The binder covered a largely hydrophobic surface of a DUF1851 domain-containing protein from Rhodobacterales, formed by a helix near the target's C-terminus, the loop and strand that follow it, and a neighbouring loop. All structures and binding outcomes here were computed, and none was checked by experiment.

Target sequence: MKFFFKKKERKEADTAILDGAYQLHREEDIARFTRCVEDVFPERAQQFRCFGADWMGRQFATDHKRVVNGEPEVALLDPATKEIFEIPCSYTAFHEIELVQYPEETVDHTKFKSWLSSGGRRPRYGECVSHTVPLCLGGKDVFSNFEIADLEVSWSISGQIFAQIRGLPAGTPINKVDISKD

Starting minibinder, 63 residues: MALSKEEREEAFLEKIRRYNEAIKSGEIDYISFGAKGKKDDEDFDDSLFKLTKDDKPKLKLTF

Predicted complex (target, then binder):
Amino acid sequence: MKFFFKKKERKEADTAILDGAYQLHREEDIARFTRCVEDVFPERAQQFRCFGADWMGRQFATDHKRVVNGEPEVALLDPATKEIFEIPCSYTAFHEIELVQYPEETVDHTKFKSWLSSGGRRPRYGECVSHTVPLCLGGKDVFSNFEIADLEVSWSISGQIFAQIRGLPAGTPINKVDISKD
Amino acid sequence: MALSKEEREEAFLEKIRRYNEAIKSGEIDYISFGAKGKKDDEDFDDSLFKLTKDDKPKLKLTF
């Protein structure tokens, strides 16, 4: 009975941390979410193993090019801005120390609480809060420009936009978005 | 909450529809880059094209 209880609770609860501001990837999904990196950071496809995501769809990964004392350190990958941040800690230290003691720096926890207070809902597993209008296309980082989206779809769209605006100056007009065969 | 492949495709198509509405309304107008004072990080190699599998939805921007 206790074992059956824990199994069911663990499946739904073990992925959500800090009231839903952070979620661990299920083991069967790590490869799928890690492949999203290829969309946004194609030159780094073999560098990262994504193990979790925050409420805004940023992914946390082990960085296999930064190994300290035999353990890869953590990176934070932001698809909305195409930025990578290094977090100088192990996977275990990230979850036991950094996330718990510094939720503002790791997952922007104050902003998450404000989003919920404004009437926003918690993203479910595999979802994130994303920008209705992308930041790189002029969207503002304000709650009126937030919506729930699928994590993989969000990363795919972000990556495709960044690939197509690469090398174009700010102020270049955008006239149309289509479904493309190529 | 894992979406099916079909549900992800529908979500992608809905995003494209909404982007076109945003272009008509003027909410999407120009490339902005780093709208919130983020670091400029230019490490993309032009020789690296995104090789997306054919069965994934693709978008195209017209400038």

The binder's helix laid F12, I16, Y19 and I23 along this surface. In the long loop after it, binder residues 28 to 33 combined side-chain packing with backbone hydrogen bonds. A short strand near the binder's end paired with the target's strand and set binder L59, L61 and F63 against the target's helix.

## Candidate 1

N20Y/I31M was a far poorer predicted binder than the starting design. Binder N20 had hydrogen-bonded to the backbone of target V177, and binder I31 had nestled among target I165, L168 and I174. The variant could not be placed reliably. A bulky ring or a longer, unbranched chain may have fitted badly, but their effects could not be separated.

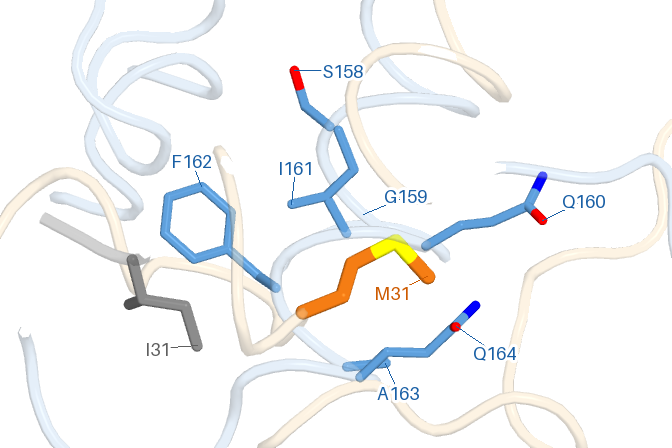
I31M, with the variant laid onto the earlier pose, showing the old side chain in gray, the new one in orange and target S158 to Q164 in blue. The close-ups each come from a single predicted structure, whose polar contacts are dashed; the discussion ignores those that don't recur across predictions.

## Candidate 2

I16F/E42K also gave a much poorer predicted binder than the start. In the binder's helix, F16 met target V177, D178 and I179 just as isoleucine had, while loop position 42 made no lasting contact with either charge. Nearby, binder F12 lost target I179 and gained target S156, suggesting that the larger ring disturbed the seating of the helix, though a charge effect remained possible.

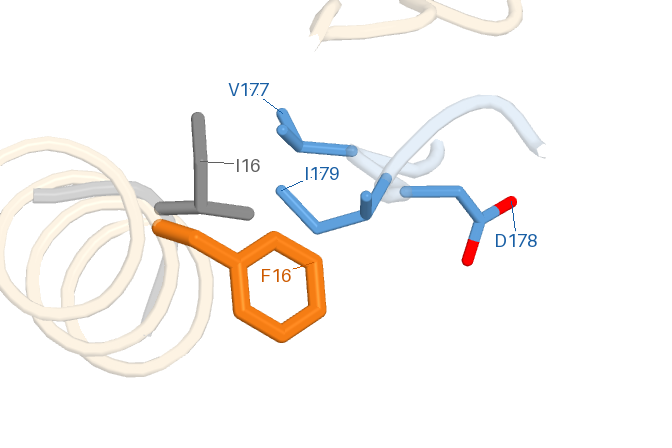
I16F beside target V177, D178 and I179.

## Candidate 3

F49Y/L61I was a better predicted binder than the start and became the running best. Binder F49, in the loop, had lacked a steady partner, whereas tyrosine rested against target P42 and A163. On the binder's strand, I61 kept target I161 and Q164 and exchanged target V177 for I174. Isoleucine suits strands and preserves hydrophobic bulk, so either mutation could have supplied the gain. Both were carried forward.

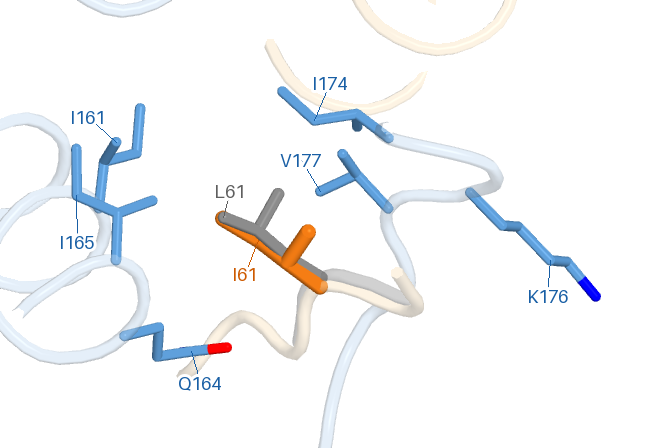
L61I among target I161, Q164, I174 and V177.

## Candidate 4

D29F/T62V produced a far poorer predicted binder than the running best. Both binder positions kept their backbone hydrogen bonds, 29 to target I174 and 62 to target N175 and K176, and the valine added packing against that lysine. Some packing was lost elsewhere, including that of binder I23 with target I174, but the contacts did not explain so large a drop.

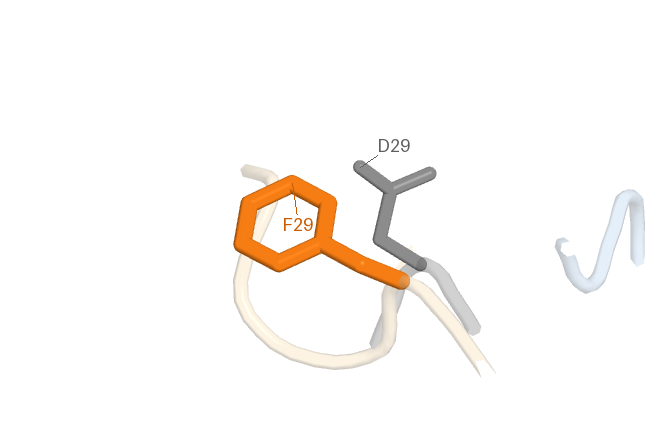
D29F, with no target residue near enough to be drawn.

## Candidate 5

With K39E/F63Y, the design was a poorer predicted binder than the running best. Binder loop position 39 had no stable contact before or after. At the binder's C-terminus, Y63 gained a hydrogen bond to the backbone of target Q164 but lost phenylalanine's contact with target I165. The hydroxyl may have been a poor trade in this nonpolar site, although the charge reversal could also have contributed.

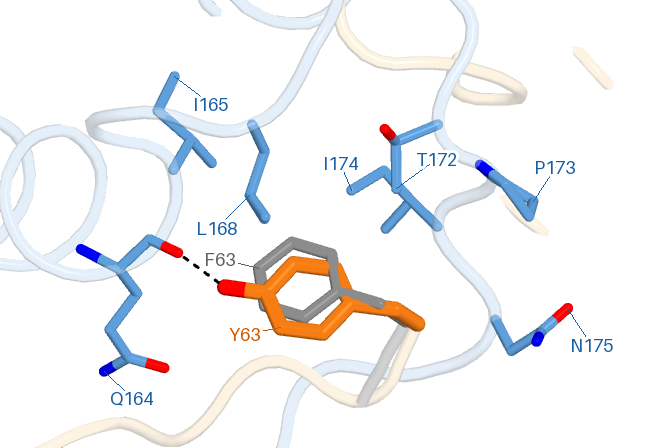
F63Y near target Q164, I165, L168 and I174.

## Candidate 6

I61H/F63N made a much poorer predicted binder than the running best. Binder I61 and F63 had together covered target I161, I165, L168 and I174, and no dependable arrangement emerged without them. Polar replacements probably could not repay the cost of shedding water against such an oily patch.

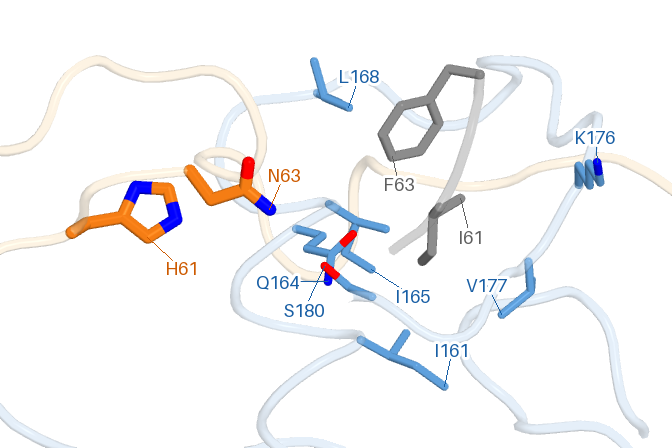
I61H/F63N laid onto the earlier pose, near target I161, Q164, I165 and L168.

## Candidate 7

Y30R/D46S was about as good a predicted binder as the running best and was not kept. Binder Y30 had lain along target G171, T172 and P173; arginine touched only the glycine, hydrogen-bonding to its backbone. Further along the binder's loop, position 46 traded a salt bridge with target R166 for packing and a backbone hydrogen bond with target K82. These exchanges may have balanced, or simply mattered little.

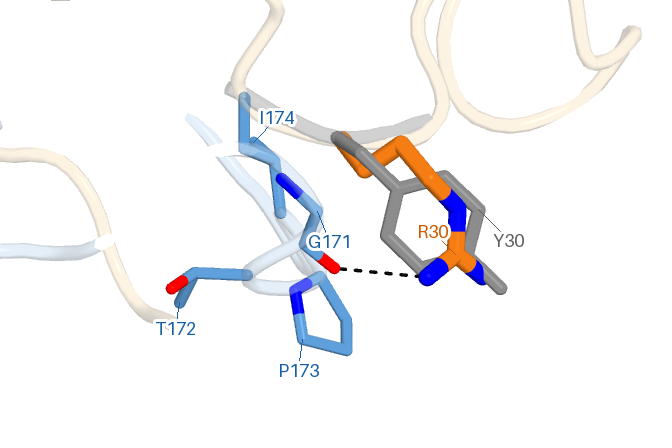
Y30R alongside target G171 to I174.

## Candidate 8

I28V/I61F was a far poorer predicted binder than the running best. Binder I28, in the loop, had touched target V133, L137 and I174, and binder I61 had reached that same isoleucine from the strand. The variant's placement was too uncertain to read new contacts. Shortening one side chain while enlarging the other plausibly spoiled a closely fitted cluster.

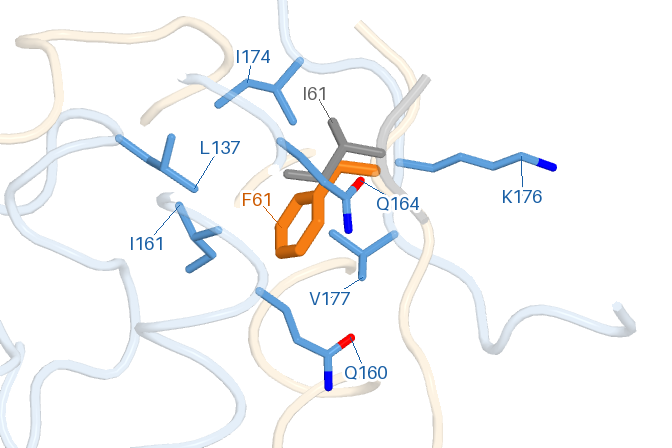
I61F with target L137, I161, Q164 and I174.

## Candidate 9

K15E/D46T left a much poorer predicted binder than the running best. From the binder's helix, K15 had formed a salt bridge with target E147, hydrogen-bonded to target S130 and leaned on target I157. Glutamate held none of these, binder T46 only grazed target T132, and the binder shifted. Since serine at binder position 46 had been tolerated, repulsion between the new glutamate and target E147 seemed the likelier cause.

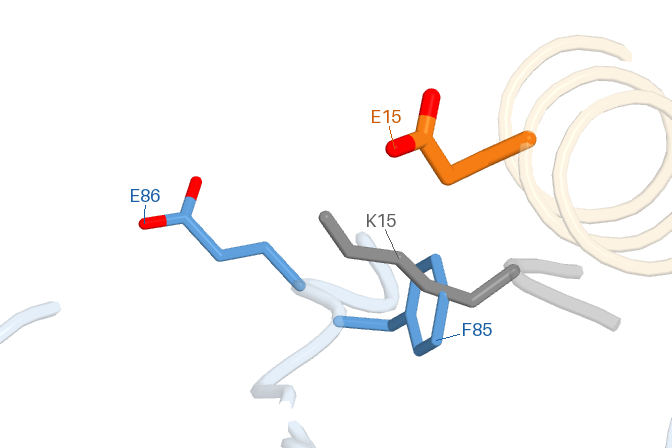
K15E, with the old binder laid onto the new pose, near target F85 and E86.

## Candidate 10

I31L/T62W yielded a far poorer predicted binder than the running best. Binder L31 preserved the loop's backbone bonds and most of its packing. Binder W62, however, lost the pairing with target N175 and K176 and contacted target Q160 and D182 instead. Disrupted strand pairing was a plausible cause, though neither mutation was tested alone.

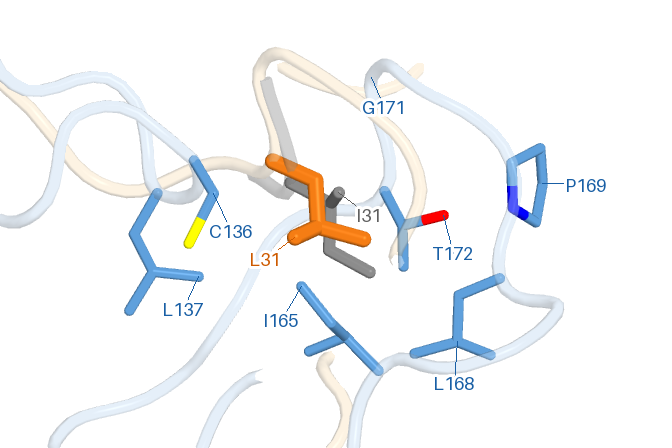
I31L among target I165, L168, G171 and T172.

## Candidate 11

Y30R/F44M and the running best were comparable predicted binders, so neither mutation was retained. Binder R30 again hydrogen-bonded to the backbone of target G171 while giving up tyrosine's broader packing. Binder F44 had rested on target R166, which methionine merely brushed. Neither loop ring appeared essential.

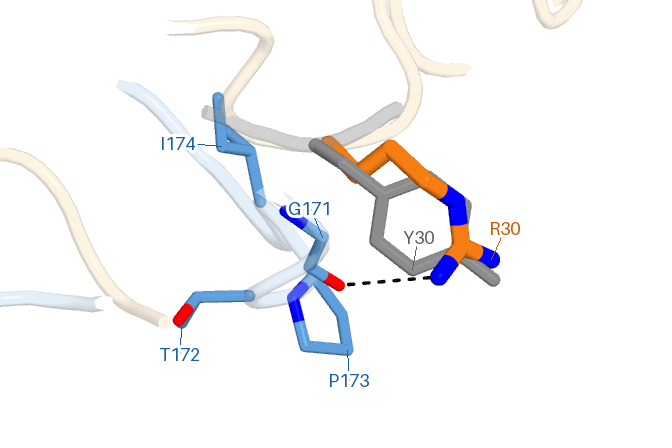
Y30R next to target G171, T172, P173 and I174.

## Candidate 12

L13A/I16V was neither a better nor a poorer predicted binder, and the running best stood. In the binder's helix, A13 nearly lost leucine's contact with target I179, while V16 still reached target V177, D178 and I179. This stretch apparently tolerated smaller side chains, in contrast to the ring tried in candidate 2.

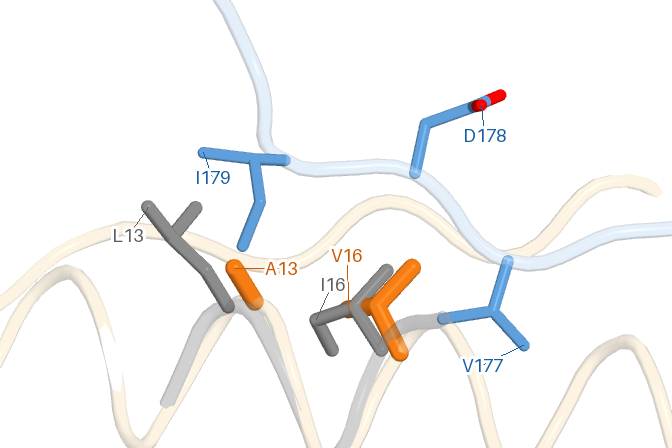
L13A/I16V facing target V177, D178 and I179.

## Candidate 13

A11F/F12L was a much poorer predicted binder than the running best. Binder A11 had only skimmed target V153, whereas binder F12 had spanned target V153, I157 and I179. No trustworthy complex was obtained. Moving the ring by one residue turns it about 100 degrees around the helix, which may have underfilled one site and crowded another.

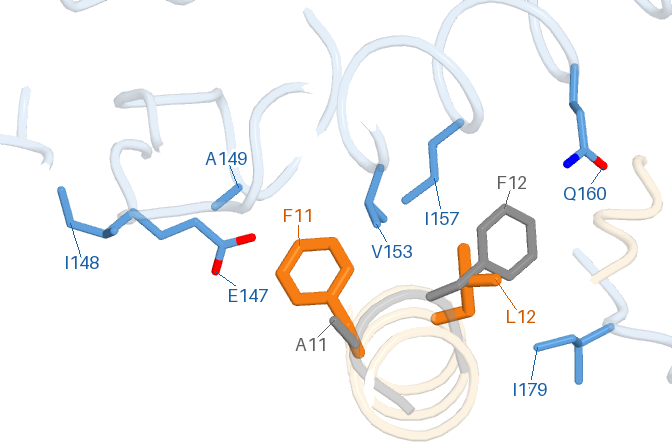
A11F/F12L near target V153, I157 and I179.

## Candidate 14

I23G/S32L resulted in a far poorer predicted binder than the running best. Binder I23 had covered target I174, N175 and K176; glycine, which also tends to destabilize helices, lost them all. Binder position 32 left target C136 and took up the backbone bonds to target G171 and T172 formerly made by binder I31. The binder moved, and its loop seemed to have slipped out of register.

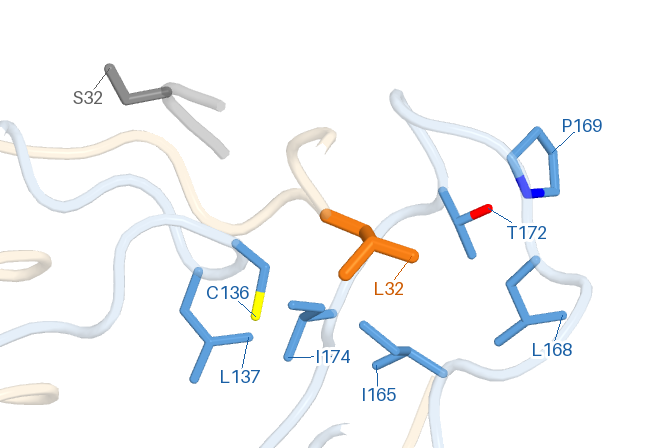
S32L, with the old binder laid onto the new pose, near target C136, I165, L168 and T172.

## Candidate 15

A22L/A35G gave a better predicted binder, and both mutations joined the running best. On the binder's helix, L22 settled against target V133, which alanine had scarcely reached. In the loop, binder G35 gave up alanine's contact with target K82 and lay loosely near target I165 to L168, while binder K36 gained packing and a backbone hydrogen bond with target L168. Added hydrophobic contact, glycine's backbone freedom, or both may have helped.

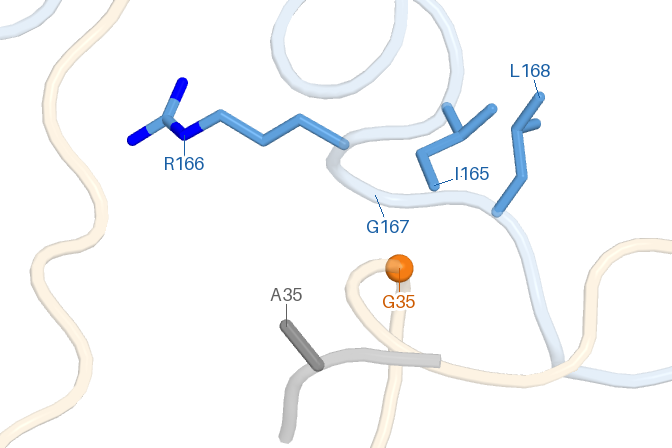
A35G, with the old binder laid onto the new pose, beside target I165 to L168.

## Candidate 16

Y49R/L59Q was a far poorer predicted binder than the new running best. Binder Y49 had by then been lying against target D39, V40, G159 and Q160, and binder L59 against target I157, Q160 and V177. The variant found no convincing position. Burying glutamine between nonpolar residues was probably costly, and losing the tyrosine ring may have added to the damage.

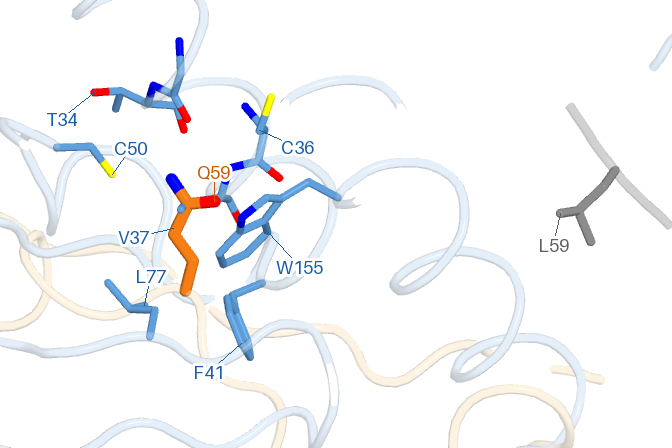
L59Q laid onto the earlier pose, with target F33, V37, F41 and W155 among the residues drawn.

## Candidate 17

R18V/L59Y made a much poorer predicted binder than the running best. Binder R18, in the helix, had been in marginal contact with target T132, and valine found no steady partner. The binder shifted, with its Y59 landing on a different patch that included target F85, I87 and E98. Tyrosine may have been too large for the space leucine had filled.

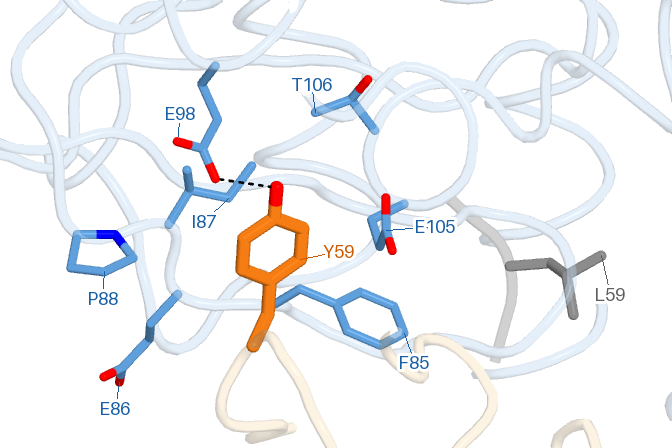
L59Y, with the old binder laid onto the new pose, near target F85, I87, P88 and E98.

## The resulting design

Candidate 15 was the best overall, carrying A22L/A35G/F49Y/L61I. It was a far better predicted binder than the start, and its interface was modelled with confidence.

Final sequence: MALSKEEREEAFLEKIRRYNELIKSGEIDYISFGGKGKKDDEDFDDSLYKLTKDDKPKLKITF

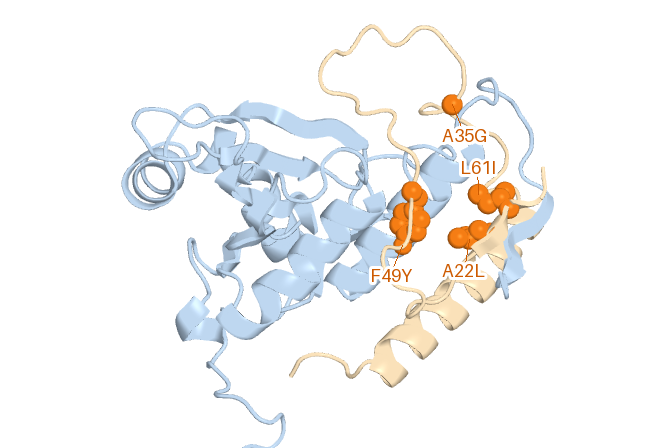
The final complex, with the target in pale blue, the binder in pale orange and the side chains changed from the start as orange spheres.

## What the target wanted

The predictions favored closely fitted nonpolar side chains over target I157, I161, I165, I174 and V177. Mutations came in pairs, so single-position preferences remained inferences. On the binder, they pointed to phenylalanine at 12 and 63, isoleucine at 23, 28, 31 and 61, leucine at 59, and a modest branched residue at 16. They also favored a positive charge at binder position 15, facing target E147, and intact backbone pairing from binder residues 29 to 32 and 60 to 62.

The predicted gains came with binder Y49 and I61 together, then L22 and G35 together, while binder positions 13, 30, 44 and 46 accepted some change. The predictions argued against polar residues at binder positions 59, 61 and 63, new aromatic rings at 16, 59, 61 or 62, a negative charge at 15, and glycine at 23.